The surface we are looking at belongs to holo-[acyl-carrier-protein] synthase from Metschnikowia. It spans several strands, the loops beside them and the edge of a helix, and our binder is a nanobody.

Target sequence: MSMVKAIGVDMVKILRITRILQSTHRDRFLSKVLHKKELEVLARSNPERVLQFVAGSWAAKEAVFKTLDRKDQLRFQFRDWYRYNIEGKPNISRVDSFSSDQFLLSISHDGDHLITTVLRLE

Starting nanobody: QVQLVESGGGLVQAGDSLRLACAASGITDNILLMGWFRQAPGKEREYIARIRWDDDDTYYADSVKGRYTISRDNAKNTAYLQMNSLKPEDTANYYCAAKIVEIVGGIPLAITYWGQGTQVTVSS

Modelled complex:
Amino acid sequence: MSMVKAIGVDMVKILRITRILQSTHRDRFLSKVLHKKELEVLARSNPERVLQFVAGSWAAKEAVFKTLDRKDQLRFQFRDWYRYNIEGKPNISRVDSFSSDQFLLSISHDGDHLITTVLRLE
Amino acid sequence: QVQLVESGGGLVQAGDSLRLACAASGITDNILLMGWFRQAPGKEREYIARIRWDDDDTYYADSVKGRYTISRDNAKNTAYLQMNSLKPEDTANYYCAAKIVEIVGGIPLAITYWGQGTQVTVSS
């Protein structure tokens, strides 16, 4: 039976992300936050889709970070985590690991705010 | 129930090549990645290669980089490990692993499955 090991929550103001994506720091920020294959998908996406995905991904990966043990937190890199959809539902996973831990993800937004919740199961 | 079946192991001479296959069966619609581990007698299991199912991104351990190539066949839900320039130090039981998303009680979970292993023995 899977047991909850941790919960992580993060909230981001979407306008903050908008400002970064309109700045000279855009490409550096994206390369730090997204896995290389997420970057390839976004290269074909319109600006609104890019904004939504980047804001959601950053908040999700921040929430994941809050669920990790200190050892994993010290080695944390945003781009080592990959968001994907299964049956229309968002998911997140560490892409270079066969760890048995599971990360359940929920994303909600209203207005200029987006919130993510991550449950880490063992 | 998902099952992984390895094949292609055997006894070969140093410098030879072998190709391992790992076929996934059962509920396999949502494979995230497949990979290979190996374990020599008295040693810890070593993570040696993996391929991500949606974009073919690969990883190799330094011990096998340049000699081993991982690939996949989506239609057969099969990963392959081509092992070239084999050395006696590559002698081990080779295990396939797959991380697959399944719905359990309405919740999508990423579950890791392991094969039974296939022996590779490289004589000098």

Every structure and binding change here is a computational prediction, not an observation. Residues are numbered sequentially along each chain, and all mutations are in the nanobody. Our first working design is the starting sequence, which has no reliable modelled position on the target.

## Candidate 1

We begin with valine in place of Asn30, glutamate in place of Leu33, methionine in place of Asp54 and isoleucine in place of Val101, none with known contacts. Predicted affinity falls. There is still no dependable pose to explain why, and we keep the starting sequence.

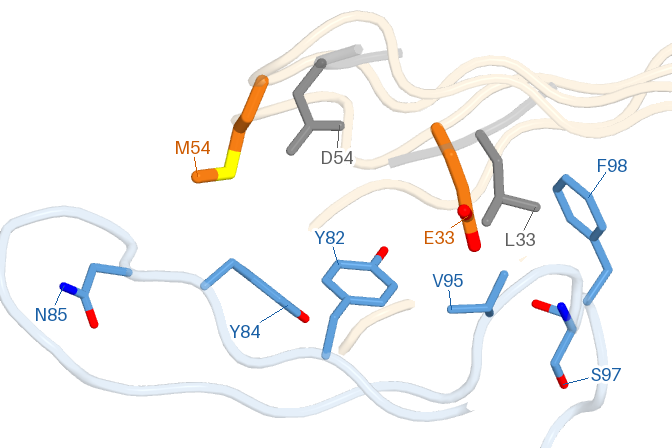
Glutamate in place of Leu33 and methionine in place of Asp54 near target Tyr82, Tyr84 and Phe98, with old side chains gray, new ones orange and target residues blue. These views use one predicted model apiece and draw its polar contacts as dashes; the text counts only contacts that most of the models share.

## Candidate 2

Next come arginine in place of Asn30, serine in place of Leu33, threonine in place of Asp55 and tyrosine in place of Leu109, again without known partners. This is expected to be a weaker binder. Its placement remains uncertain, and we set it aside.

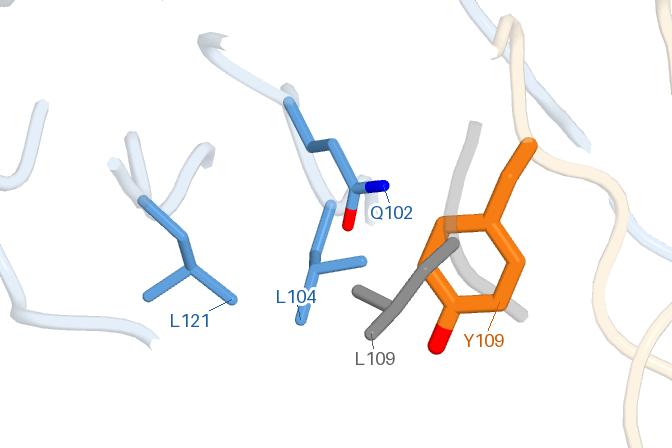
Tyrosine in place of Leu109, with target Gln102, Leu104 and Leu121.

## Candidate 3

Now we try tyrosine in place of Ala97 and tyrosine in place of Leu109, both in CDR3 and without assigned contacts. Predicted affinity is essentially unchanged. No clear pose emerges, so the starting sequence stays.

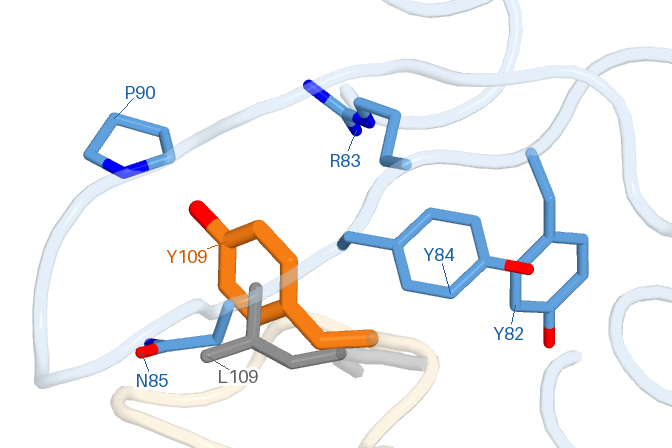
Tyrosine in place of Leu109 near target Tyr82, Arg83 and Tyr84, with the old binder laid onto the new pose.

## Candidate 4

Here we have isoleucine in place of Leu33, tyrosine in place of Arg52, proline in place of Val101 and valine in place of Thr112. The old residues have no established contacts. The set is predicted to strengthen binding and becomes the working design.

A definite pose appears. Ile33 lies against target Val95, Asp96 and Phe98, while Tyr52 hydrogen-bonds to target His35 and touches Lys36 and Val95. Pro101 meets target Tyr84 and Ile86, and Val112 meets target Phe98. Covering these largely nonpolar patches probably helps, though no single mutation can take the credit.

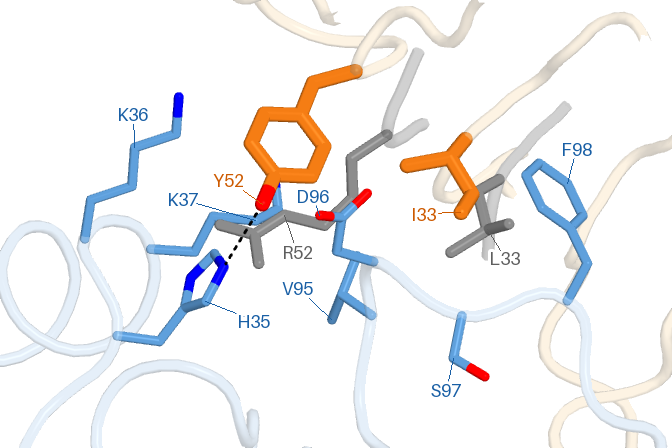
Tyrosine in place of Arg52 and isoleucine in place of Leu33, with target His35, Lys36, Val95 and Phe98.

## Candidate 5

We put alanine in place of Pro101, which rests on target Tyr84 and Ile86, and proline in place of Ile111, which grazes target Gln102. Predicted affinity rises, and we carry both forward.

Ala101 keeps only Tyr84, Pro111 still grazes Gln102, and the binder's Pro108 loses target Ile86. These contacts don't explain the gain; perhaps CDR3 adopts its shape more easily.

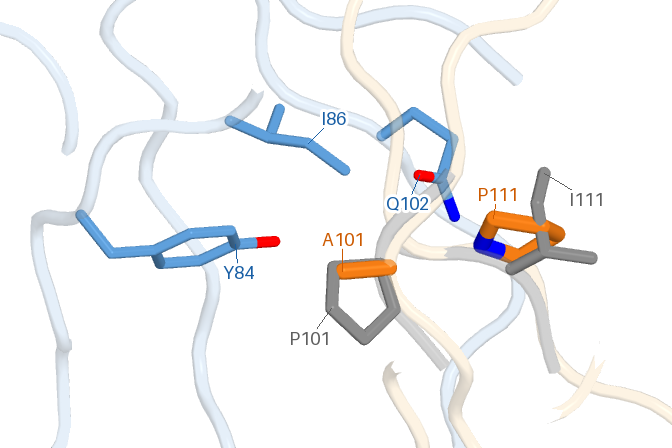
Alanine in place of Pro101 and proline in place of Ile111, with target Tyr84, Ile86 and Gln102.

## Candidate 6

This candidate has arginine in place of Tyr52, alanine in place of Pro108 and proline in place of Ala110. Tyr52 contacts target His35, Lys36, Lys37 and Val95, Pro108 touches target Lys89 and Asn91, and Ala110's backbone hydrogen-bonds to target Gln102.

Predicted affinity falls sharply, and we discard it. The pose becomes unreliable. Arginine may be repelled by the target's lysines, and proline lacks the backbone hydrogen that position 110 may need.

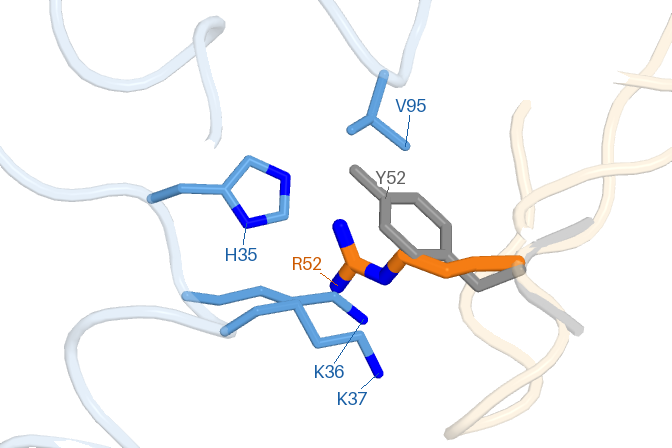
Arginine in place of Tyr52, laid onto the earlier pose beside target His35, Lys36, Lys37 and Val95.

## Candidate 7

Consider phenylalanine in place of Tyr52, the hydrogen-bond partner of target His35, and methionine in place of Ile103, which touches target Ile86 and Glu87. Predicted affinity holds about level, so the working design stands.

Phe52 lies against target His35, Val95 and Asp96, and Met103 additionally reaches target Lys89. The ring at 52 seems to matter more than its hydroxyl, although new contacts could mask a loss.

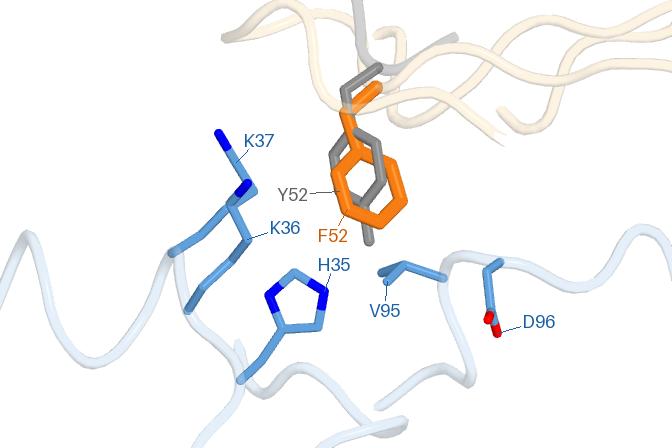
Phenylalanine in place of Tyr52, with target His35, Val95 and Asp96.

## Candidate 8

We try glutamate in place of Tyr52, serine in place of Ile103 and threonine in place of Pro108. The old residues cover target His35 to Lys37 and Val95, Ile86 and Glu87, and Lys89 and Asn91, respectively.

This is expected to be a much weaker binder, and we drop it. No trustworthy pose remains, plausibly because three nonpolar contact surfaces turn polar together.

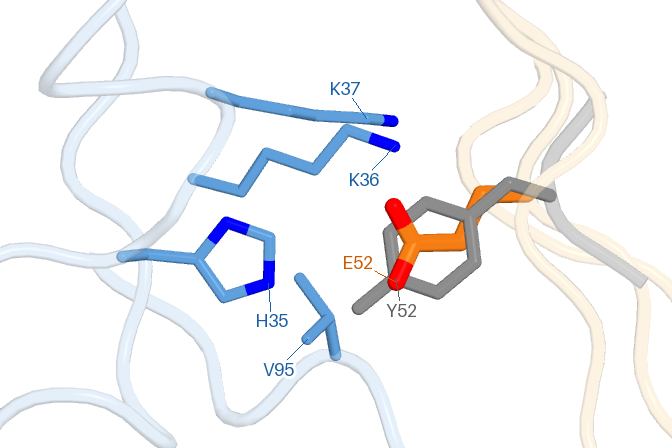
Glutamate in place of Tyr52, with target His35, Lys36, Lys37 and Val95.

## Candidate 9

Now take phenylalanine in place of Ile33, glutamine in place of Tyr52 and phenylalanine in place of Ile107. Ile33 touches target Val95 and Phe98, Tyr52 the His35 patch, and Ile107 target Leu104. The combination is expected to reduce affinity and is not kept.

Phe33 shifts to target Asp96, Ser97 and Phe98, and Phe107 retains Leu104, but Gln52 only brushes the target. Losing that ring is a likely contributor.

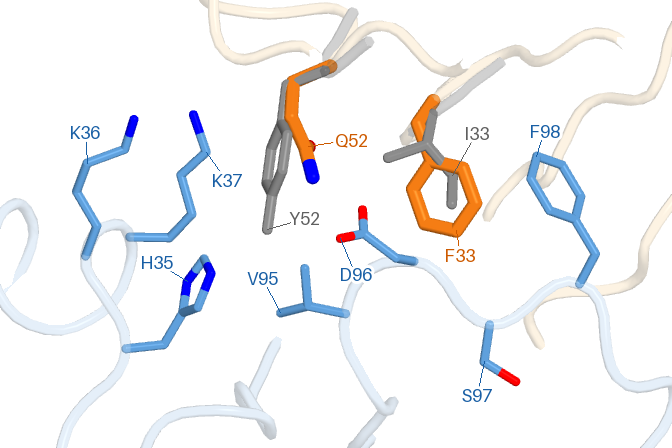
Glutamine in place of Tyr52 and phenylalanine in place of Ile33, with target His35, Val95 and Phe98.

## Candidate 10

Here are aspartate in place of Gly35, valine in place of Asp55, proline in place of Gly106 and tyrosine in place of Ile107. Gly35 grazes target Phe98, and Asp55 forms salt bridges with target Lys36 and Lys37. Gly106's backbone hydrogen-bonds to target Lys89, and Ile107 touches target Leu104.

Predicted affinity falls steeply, so we move on without them. The model cannot place this binder. Lost salt bridges, charge beside Phe98 or a strained CDR3 could each contribute.

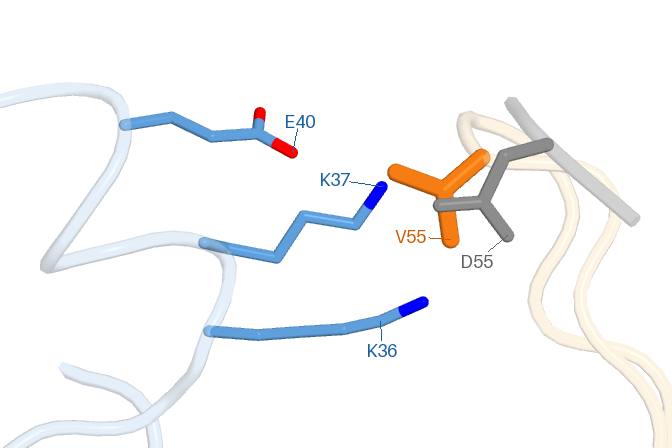
Valine in place of Asp55, laid onto the earlier pose beside target Lys36, Lys37 and Glu40.

## Candidate 11

We introduce threonine in place of Leu32, lysine in place of Asp54, glycine in place of Ala97 and alanine in place of Pro108. In order, the old residues contact target Tyr84, Lys37 (by a salt bridge), Phe98, and Lys89 with Asn91. This is predicted to weaken binding greatly, and we reject it.

Thr32 and Lys54 make no lasting contact, and Gly97 hardly reaches Phe98. Ala108 still engages target Ile86 and Asn91, so the reversed charge and thinner aromatic coverage are likelier causes.

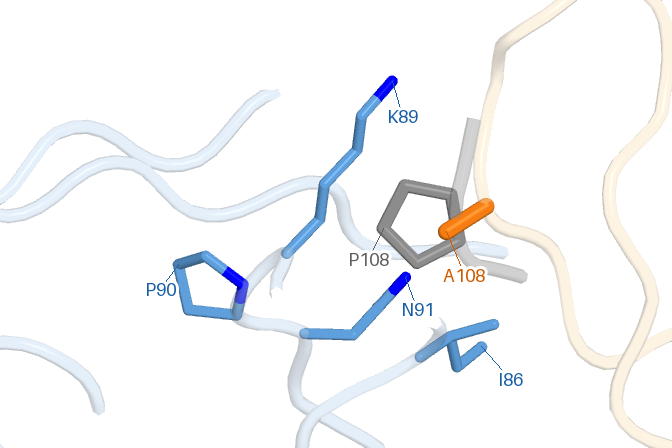
Alanine in place of Pro108, with target Ile86, Lys89 and Asn91.

## Candidate 12

Next we have arginine in place of Ile33, which touches target Val95 and Phe98, with glycine in place of Asp56 and methionine in place of Tyr59, neither in steady contact. The mutations are expected to enhance affinity, and all three join the working design.

Arg33 hydrogen-bonds to target Tyr82 and Ser93 and the backbones of Arg94 and Ser97, while still lying against Phe98. Its long stem and multiple donors seem well suited to this loop. Met59 and the binder's Tyr47 reach target Asp96, Tyr52 trades target His35 for Tyr82, and Gly56 makes no contact. The gain belongs to the set.

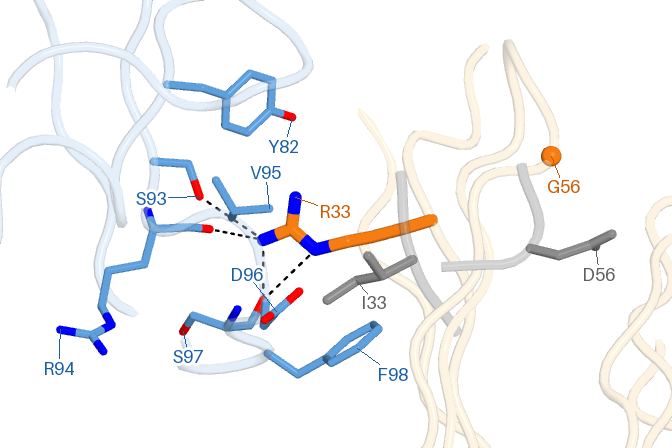
Arginine in place of Ile33 and glycine in place of Asp56, with target Tyr82, Ser93, Arg94, Ser97 and Phe98.

## Candidate 13

We put arginine in place of Lys99, which leans on target Phe98, and histidine in place of Ala110, whose backbone bonds to target Gln102. Predicted affinity falls a long way, and neither is kept. The pose is no longer dependable; possibly the larger side chains crowd the interface.

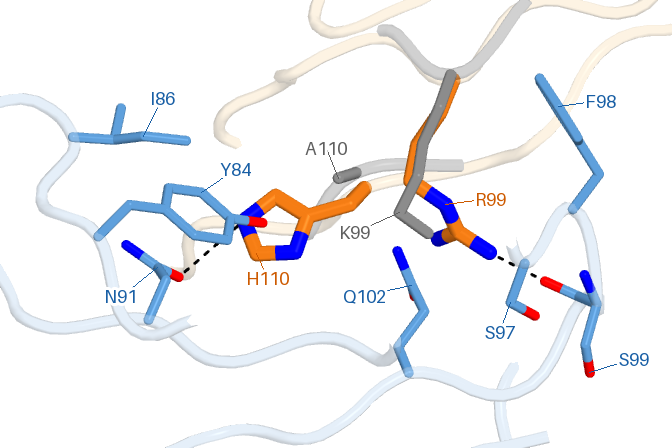
Arginine in place of Lys99 and histidine in place of Ala110, with target Phe98, Ser99 and Gln102.

## Candidate 14

This one carries phenylalanine in place of Arg33, proline in place of Tyr52, phenylalanine in place of Met59 and leucine in place of Ile103. Arg33 holds its hydrogen-bond network, Tyr52 touches target Lys37, Tyr82 and Val95, Met59 target Asp96, and Ile103 target Ile86 and Glu87. We expect a far weaker binder and leave it behind.

Leu103 preserves its contacts, but Phe33 cannot make arginine's hydrogen bonds, and Pro52 and Phe59 disengage. The binder's Arg50 also loses its salt bridge to target Asp96. The grip on this loop appears to loosen.

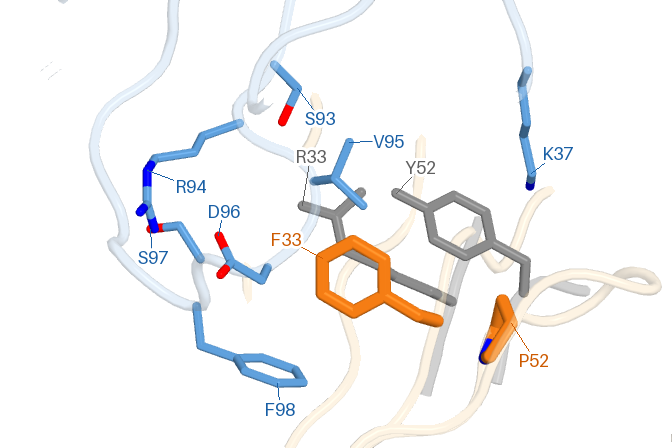
Phenylalanine in place of Arg33 and proline in place of Tyr52, with target Lys37 and Ser93 to Phe98.

## Candidate 15

Now come aspartate in place of Gly35 and glutamine in place of Ala98, two small residues that skim target Phe98. The pair is predicted to weaken binding severely and is dropped. With no reliable pose, we can only infer that larger polar groups fit poorly around that ring.

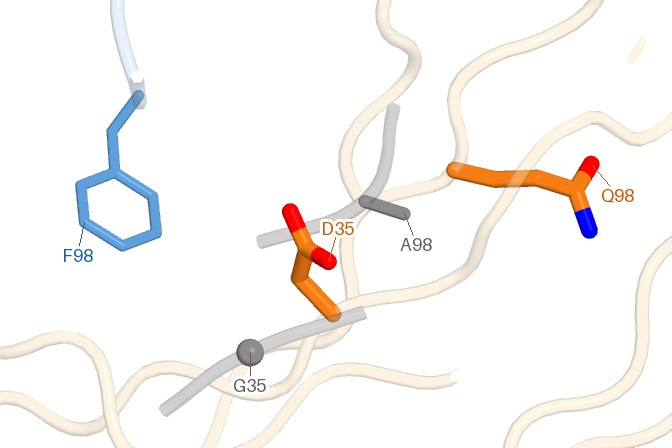
Aspartate in place of Gly35 and glutamine in place of Ala98, with target Phe98.

## Candidate 16

We try leucine in place of Asp29 and glycine in place of Asn30, CDR1 residues with no steady target contact. Predicted affinity rises, and we keep both.

Leu29 settles against target Glu87, while Gly30 stays free. The binder's Leu109 gains target Leu104, though some other CDR3 contacts fade. Removing a negative charge near Glu87 may help.

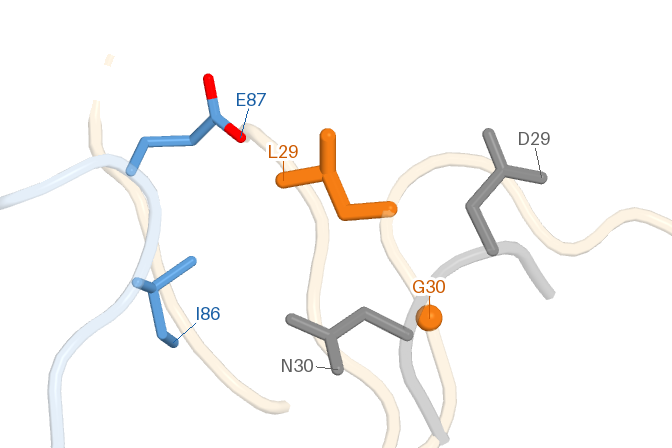
Leucine in place of Asp29 and glycine in place of Asn30, with target Ile86 and Glu87.

## What this surface asks for

Candidate 16 is the best overall, combining the mutations of candidates 4, 5, 12 and 16. It has a confident modelled interface and is expected to bind far more strongly than the starting nanobody.

Final sequence: QVQLVESGGGLVQAGDSLRLACAASGITLGILRMGWFRQAPGKEREYIARIYWDDGDTMYADSVKGRYTISRDNAKNTAYLQMNSLKPEDTANYYCAAKIAEIVGGIPLAPVYWGQGTQVTVSS

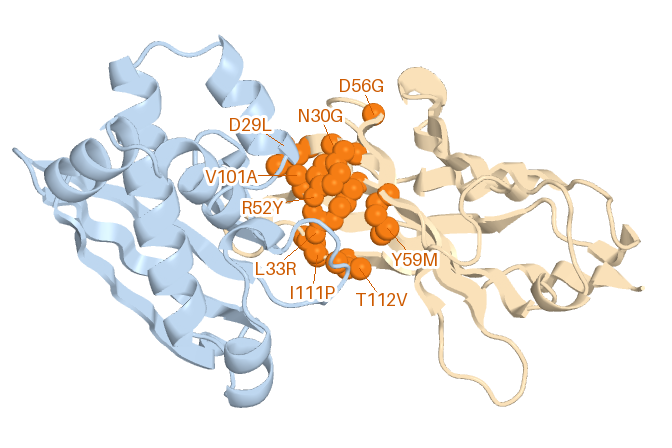
The final complex, with the target pale blue, the binder pale orange and side chains that differ from the start as orange spheres.

The predictions favor enclosing target Phe98, here with the binder's Arg33, Phe37, Tyr47, Arg50, Ala97 and Val112. They favor arginine at 33 for hydrogen bonds, an aromatic ring at 52 against target Val95, and complementary charges: Arg50 for target Asp96, and Asp54 and Asp55 for target Lys37.

Along the strands, they favor nonpolar side chains: Leu32 on target Tyr84, Ala101 and Pro108 on target Ile86, and Ile107 and Leu109 on target Leu104. Leu29 suits target Glu87, and small Ala110 offers its backbone to target Gln102.

Since mutations came in groups, the warnings are inferences. The predictions argue against larger polar residues at 35 and 98, losing the ring at 52, removing the acids at 54 and 55, and proline or bulk at 110.